# Side-chain replacements in a nanobody against Immunity protein 41

The target was Immunity protein 41 from Ruminococcus: MDIEEAKLILSDNFNVKGNTLIGIMHEYSRFPKVEFWQAYESIECLAKNKIFSRELAEQVSYCYHNFLKGCLYHFAGGDEYSLDDMPDNFDAYIERLEYIQLYFFRGFDKELDDDMFELERYG

The starting nanobody, numbered sequentially rather than by an antibody scheme: QVQLVESGGGLVQAGGSLRLSCGASGTIFSLTIMGWYRQASGKQRELVASISIYGRTNYADSVKGRFTISRDNAKNTVYLQMNSLKPEDTAVYYCKALDLGGTEIGSYWGQGTQVTVSS

Folding the sequences together gives this model.
């Protein structure tokens, strides 16, 4: 994934397009694993290349914030909101996304350490 | 500065048990993913077990049912209980921390402790 592809994925997600993580959670009420990793990789691409702007920061924050809210509303929203395909280990996805968004904001020089996560990449 | 100190390694007969400890400082331990890795002579370092900040555990297939990872957040310590030890478990065991919430986000290694299992 190159930088321009990463920016497009985040922008489409911010605009709630139907082929994105937040778009699918919002429009189709489903936990979309493929689009989760697409969003994750886009943030990772920006973090690795140390690409930062207020616009991108808003989009990354939107992604993390609304992913977390979707998970919370699934359990707390009663009958008004429920995600199909919610994994038993959804908290492992939160850990992945929390780490990668922090990596993006902090601009660390250290390489990402995939093997410490319970959730394997593309799991 | 994050510092990890392993202890509890040594020489043990096959079928025996050891308990490894790793004390952490310089982290918010309750926001730190902890793991044990091992490296046998001439081999690559491999994950043995990890424990998430939410307490979920993961194990290498070669140690499932024999090893147990646990954590004590009050003591800033992670443990590896190693039962039914085999000569194939002989390695240097390393503690690793992935700190998600401290001022120095990243991964950190301990110095390692030798475990030797005699037949």
């Amino acid at each position: 994934m190159d930088i321009e592809e990463a920016k497009l994925i985040l922008s489409d997600n911010f605009n709630v397009k139907g082929n994105t993580l937040i778009g699918i959670m919002h429009e189709y009420s489903r936990f979309p694993k493929v689009e989760f990793w697409q969003a994750y990789e886009s943030i990772e691409c920006l973090a690795k290349n140390k690409i930062f702007s207020r616009e991108l920061a808003e989009q990354v924050s939107y992604c993390y914030h609304n992913f977390l809210k979707g998970c919370l509303y699934h359990f707390a929203g009663g009958d008004e909101y429920s995600l199909d395909d919610m994994p038993d280990n959804f908290d492992a996805y939160i850990e992945r996304l929390e780490y990668i968004q922090l990596y993006f904001f902090r601009g660390f020089d250290k390489e990402l350490d995939d093997d410490m996560f319970e959730l394997e990449r593309y799991g | 500065q994050v510092q990890l100190v392993e202890s509890g390694g040594g020489l043990v007969q096959a079928g025996g048990s050891l308990r490894l400890s790793c004390g952490a400082s310089g982290t918010i331990f309750s926001l730190t993913i902890m793991g044990w890795y091992r490296q046998a002579s001439g081999k690559q370092r491999e994950l043995v077990a990890s424990i998430s900040i939410y307490g979920r555990t993961n194990y290498a297939d070669s140690v499932k049912g024999r090893f147990t990872i646990s954590r004590d957040n009050a003591k800033n310590t992670v443990y590896l209980q190693m039962n039914s030890l085999k000569p194939e478990d002989t390695a240097v065991y390393y503690c690793k921390a992935l700190d998600l919430g401290g001022t120095e986000i990243g991964s950190y290694w301990g110095q390692g402790t030798q475990v030797t299992v005699s037949s």

All structures and effects on binding described here were predicted by computer, not measured in a laboratory.

1. For I33T, Y54Q and R56H together, the model expected binding to fall relative to the starting nanobody, the first template. In the binder, I33 of CDR1 had rested on target E95, M116 and F117. In CDR2, Y54 had leaned on target E95, while R56 lay against target N89 and E118 and formed a salt bridge with D91. The variant could not be placed reliably. Histidine is shorter than arginine and mostly uncharged, so losing that bridge was one possible cause.

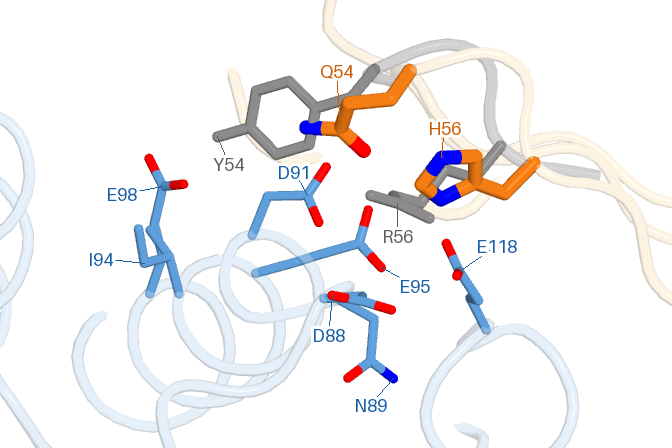
Binder replacements R56H and Y54Q, with old side chains in gray, new ones in orange, and target residues including N89, D91, E95 and E118 in blue. In every panel, a dashed line is a polar contact in that particular model; the discussion ignores those that don't recur across predictions.

2. Computationally, the binder carrying E104I bound comparably to the template, which was retained. This CDR3 glutamate had only grazed target R106, and the isoleucine only grazed target D109. Neither charge nor hydrophobicity seemed to count for much at so loose a contact.

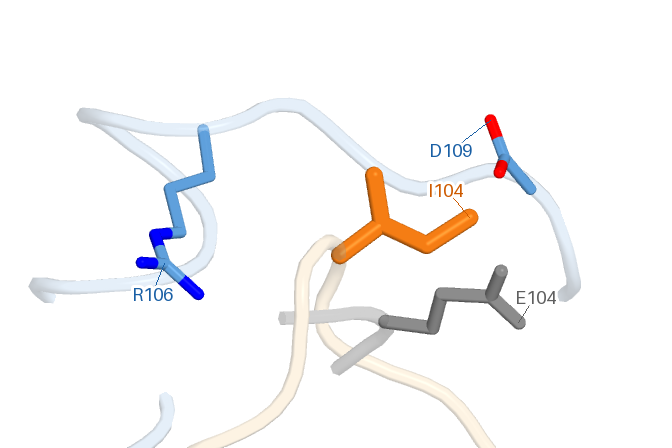
Binder E104I with target R106 and D109.

3. The predicted grip of the G35V variant on the target loosened. Binder G35, in CDR1, had just reached target M116, and the valine variant had no dependable placement. Glycine has no side chain, so it may have left room that a branched valine would crowd. A residue can matter while making almost no contact.

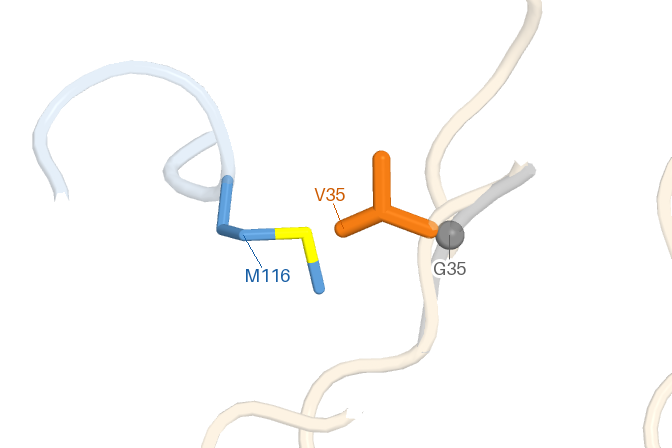
Binder G35V, laid onto the template's pose, with target M116.

4. For S50D, I53P and L98F, the model expected binding to fall steeply. In the binder's CDR2, S50 had brushed target M116, and the I53 backbone had hydrogen-bonded to target E95. Binder L98, in CDR3, had nestled among target Y99, M116 and F117. No trustworthy complex emerged. An added acid near an acidic surface, a proline's missing backbone NH and a bulkier ring were all possible causes.

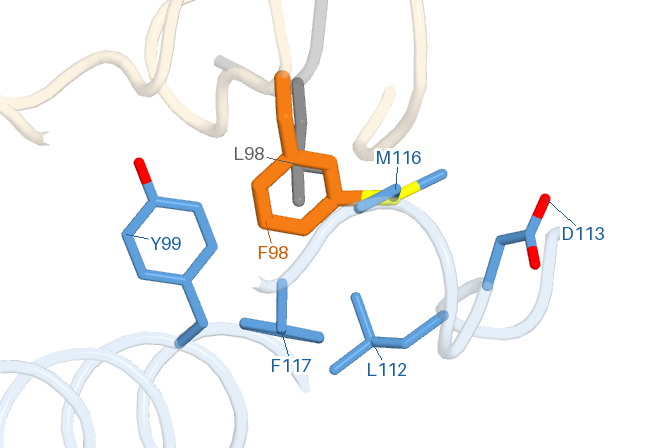
Binder L98F with target Y99, L112, D113, M116 and F117.

5. Computationally, the binder carrying I33Y bound about as well as the template and did not replace it. Of isoleucine's target partners, E95, M116 and F117, tyrosine kept only F117. Binder I53 lost its hydrogen bond to target E95, while binder N58 gained contact with target E118. The position apparently had room for a large aromatic residue, though with no net benefit.

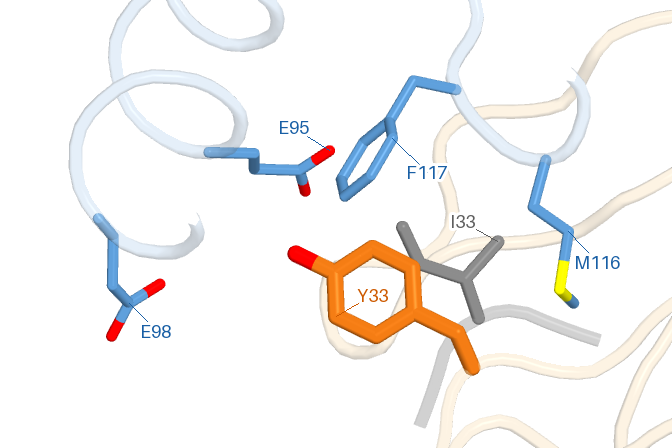
Binder I33Y with target E95, E98, M116 and F117.

6. The modelled grip of the S50R variant neither tightened nor loosened, so the template stayed. Where serine had hardly met target M116, arginine formed a salt bridge with target E95, hydrogen-bonded to the M116 backbone and lay along M116, F117 and E118. Binder I33 and L100 also gained contacts. Losses elsewhere may have offset all this: binder I53 gave up its bond to target E95, and binder R56 and I105 left target N89 and L102, respectively.

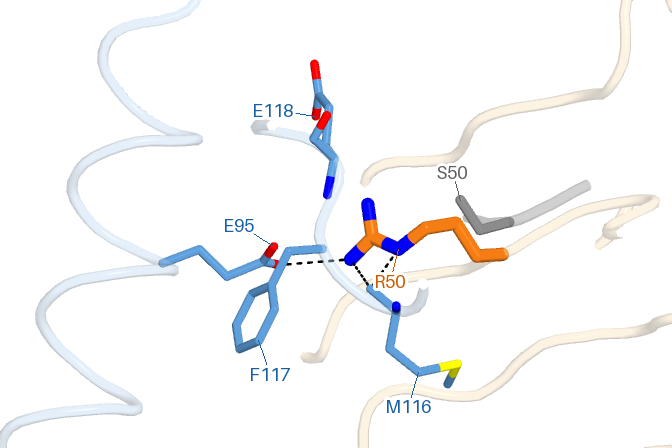
Binder S50R with target E95, M116, F117 and E118.

7. For I33T with G35A, the model expected weaker binding. Both CDR1 positions had faced target M116, with binder I33 also covering target E95 and F117. The new contacts could not be established. Threonine offers less hydrophobic surface and alanine adds a methyl where there was none, so either might have disturbed the fit.

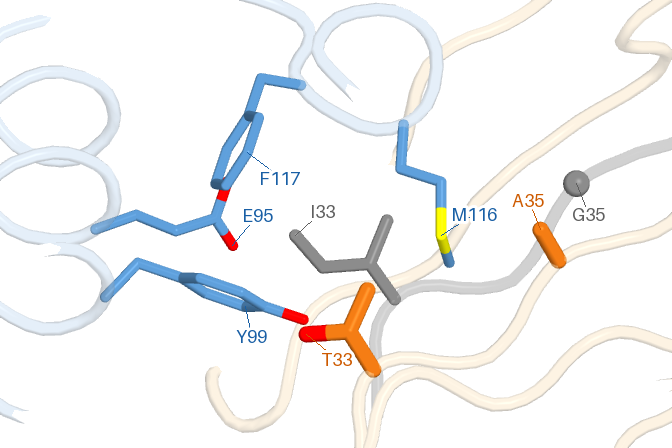
Binder I33T and G35A with target E95, Y99, M116 and F117.

8. Computationally, the binder carrying I33A and G35R bound far less favorably than the template, and its position on the target was unresolved. Alanine removed most of the side chain that had covered target M116 and F117, while arginine brought bulk and charge to a site beside M116. These harsher changes at the same positions plausibly explained the larger drop.

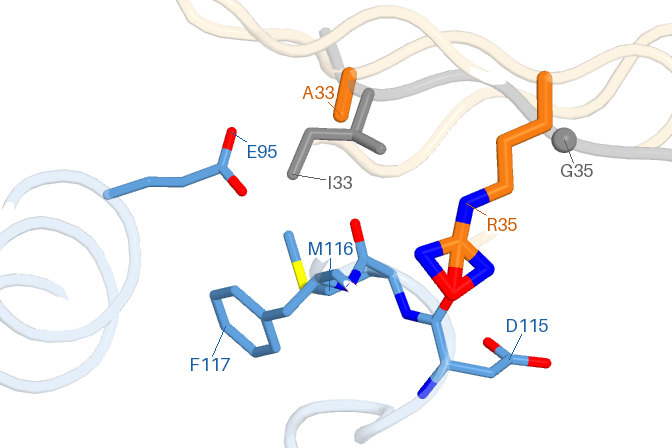
Binder G35R and I33A with target E95, D115, M116 and F117.

9. The predicted grip of the variant with G35N, S50T and R56E loosened greatly. Binder G35 and S50 had both bordered target M116, and R56 had paired with target D91. Without a reliable complex, the cause could only be inferred: glutamate might have been repelled by target D91 and E118, and position 35 had again acquired a side chain.

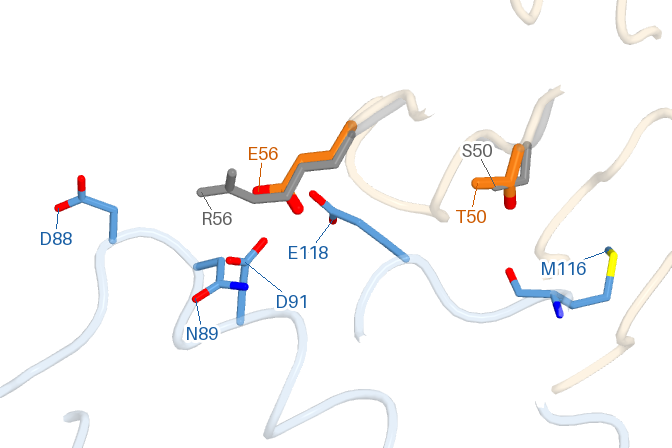
Binder R56E and S50T, laid onto the template's pose, with target D88, N89, D91, M116 and E118.

10. For Y54L, S107D and Y108R, the model expected binding to hold, and the template was kept. Binder position 54 moved from target E95 to D91. In CDR3, position 107 lost its faint contact with target K110 and D113, as did 108 with K110. Binder I33 and L100 gained backbone hydrogen bonds to target Y99 and R106, respectively, perhaps balancing losses such as the salt bridge from binder K96 to target D115.

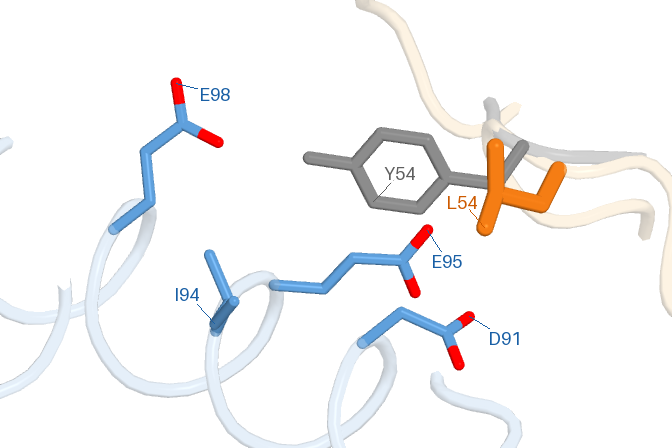
Binder Y54L with target D91, I94, E95 and E98.

11. Computationally, the binder carrying A97L bound much like the template and was not carried forward. The CDR3 alanine had skimmed target M116, whereas leucine made no lasting contact, suggesting that its extra bulk lay outside the interface. A new contact between binder N58 and target E118 brought no evident advantage.

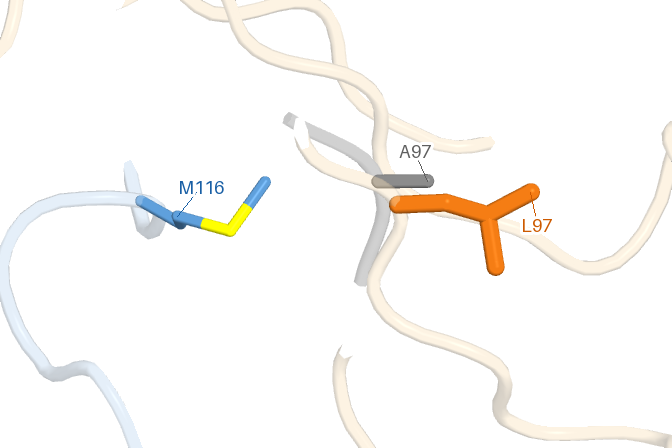
Binder A97L with target M116.

12. The predicted grip of the L100I variant tightened, and this design became the template. In CDR3, leucine had touched only target Y99, but isoleucine reached E95 and F117 as well. Binder L98 and S107 gained contact with target D113, while framework Y37 stopped resting against target D115. Leucine and isoleucine are equal in size, so the benefit probably came from shape: branching nearer the backbone seemed to suit the target's aromatic surface in this pose.

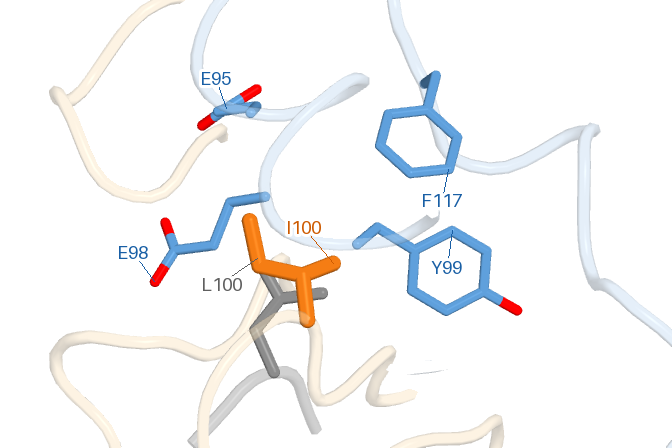
Binder L100I with target E95, E98, Y99 and F117.

13. For L31G, I33V and I53D, the model expected binding to fall below that of the new template. Binder position 31, in CDR1, had no stable contact either way, and V33 preserved the packing against target M116 and F117. Binder I53, however, had both touched and hydrogen-bonded to target E95, whereas D53 set a negative charge beside it. Neighboring Y54 also lost target D91 and E95. Repulsion was a likely explanation, although I53D was not tested alone.

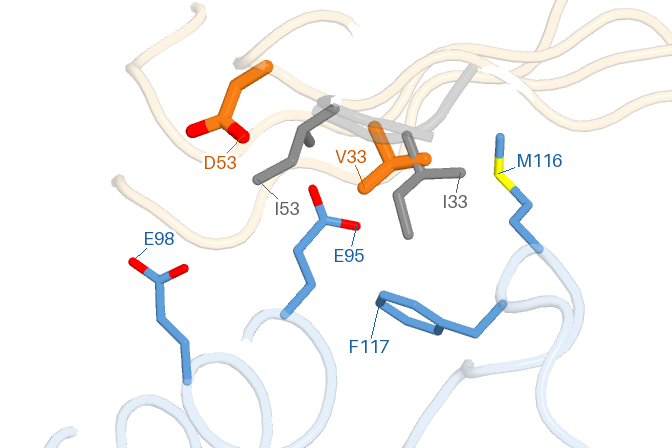
Binder I33V and I53D with target E95, E98, M116 and F117.

14. Computationally, the binder carrying L31N, S52H and L98I bound less favorably than the template. Binder L31 had lacked a steady partner, S52 in CDR2 had lightly met target E95, and L98 had contacted target Y99, D113, M116 and F117. The variant gave no convincing arrangement, so its contacts could not show which replacement was responsible.

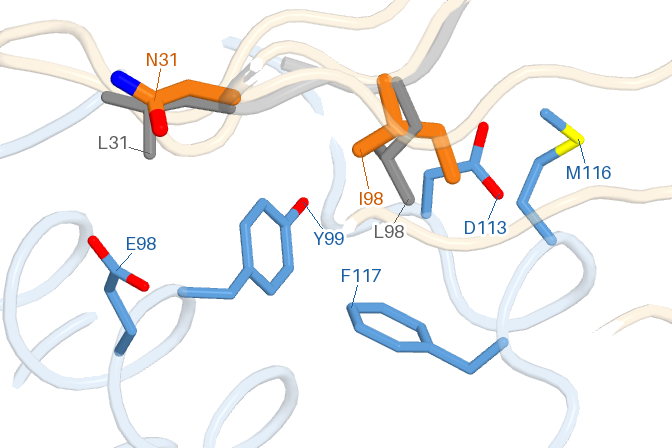
Binder L98I and L31N, laid onto the template's pose, with target E98, Y99, D113, M116 and F117.

15. The modelled grip of the variant with S52E, L98I and I100F tightened, making it the next template. The binder shifted on the target. Its F100 kept target Y99, exchanged E95 and F117 for L102, and made a backbone hydrogen bond to target R106. Binder I98 now lay against target L112 and M116. Binder E52 packed against target Y99 and F117 and hydrogen-bonded to Y99 and the E118 backbone, but sat near the like-charged E95, which binder I53 no longer held. The new fit apparently outweighed these costs, though no single replacement could take the credit.

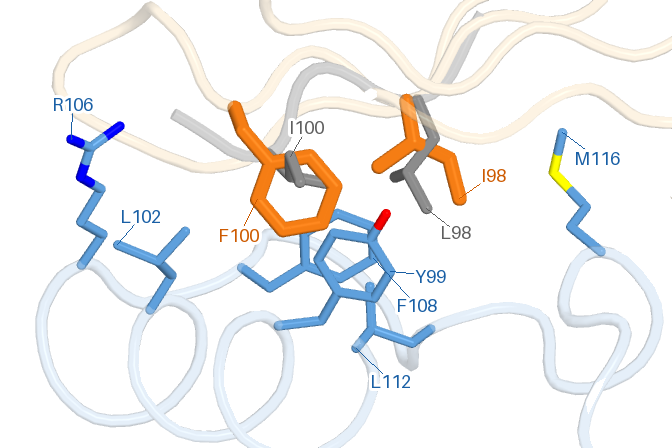
Binder I100F and L98I, with the old binder laid onto the new pose, beside target Y99, L102, R106, F108, L112 and M116.

16. For E52S with G106K, the model expected binding to rise, and both replacements entered the template. Back at binder position 52, serine gave up glutamate's contacts but hydrogen-bonded to target E95. In CDR3, G106 had scarcely reached target F108, whereas K106 rested against target D109. Framework L47 gained target M116, and binder R56 rearranged among the target's acids. Removing a negative charge and adding a positive one may both have suited this acidic surface, but their effects were not separated.

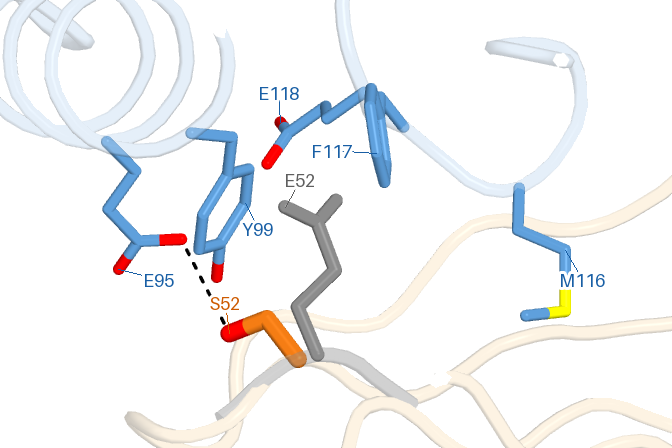
Binder E52S with target E95, Y99, M116, F117 and E118.

17. Computationally, the binder carrying G35V and N58F bound much less favorably than the template. In CDR2, N58 had only skirted target D115 and F117, while F58 spread over M116, F117 and E118. Position 35 remained marginal to target M116, but binder Y37 and K96 both lost that methionine, and binder E104 lost target F108. Since G35V alone had weakened predicted binding, it was a reasonable suspect, though N58F may have contributed.

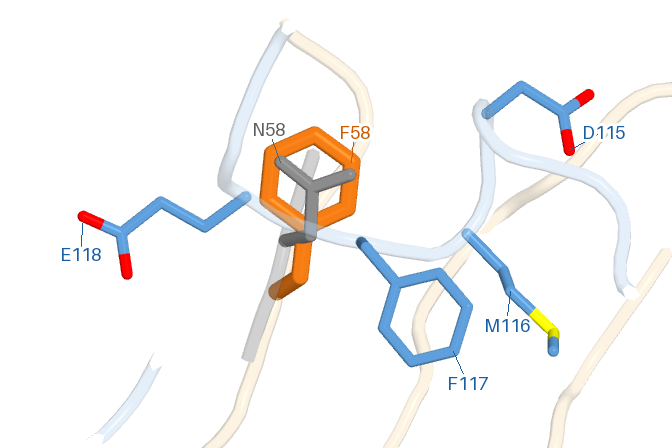
Binder N58F with target D115, M116, F117 and E118.

18. The predicted grip of the variant with I33T and N58I loosened sharply. Binder I33 had spanned target Y99, M116 and F117, but threonine retained only F117. Binder I58 pressed more closely on target F117 than asparagine had, without making up the difference. Lost hydrophobic cover at position 33 fitted the earlier designs containing I33T, although a cost from replacing N58 could not be excluded.

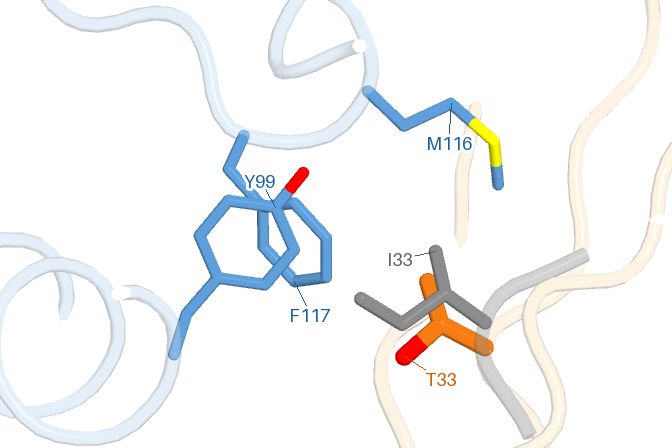
Binder I33T with target Y99, M116 and F117.

The best design overall was design 16, which differed from the start by L98I, L100F and G106K and was predicted to bind far better: QVQLVESGGGLVQAGGSLRLSCGASGTIFSLTIMGWYRQASGKQRELVASISIYGRTNYADSVKGRFTISRDNAKNTVYLQMNSLKPEDTAVYYCKAIDFGGTEIKSYWGQGTQVTVSS

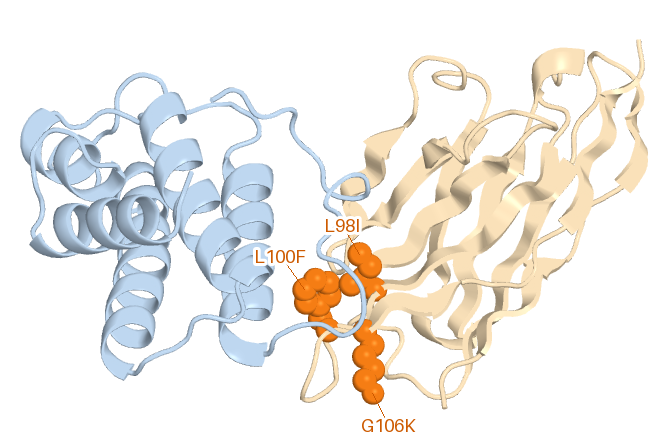
The whole final complex, with the target in pale blue, the binder in pale orange and the side chains that differ from the start as orange spheres.

The predictions favored hydrophobic cover for target Y99, M116 and F117. Binder I33 and I98 supplied much of it, with Y37, L47, S50 and K96 also gathered around target M116. Nearby, binder F100 and I105 covered target L102 and Y103, and the CDR3 backbone hydrogen-bonded to target R106, G107, D109 and K110. Binder position 100 rewarded a well-shaped hydrophobic side chain: isoleucine helped on its own, and phenylalanine was part of a further gain.

Around this patch, the predictions favored positive charges and hydrogen-bond donors facing the target's acids. Binder R56 formed salt bridges with target D91 and E118, binder K96 paired with target D113, and binder K106 lay against target D109. Binder S52 and Y54, both bearing hydroxyls, hydrogen-bonded to target E95 and E98, respectively.

The predictions disfavored every design that replaced binder G35. They also went against designs that shrank I33, replaced R56, put proline or aspartate at 53, or put a hydrophobic residue at 58, although those replacements were only tried alongside others. Extra contacts alone did not ensure better predicted binding, especially when established ones were lost in exchange.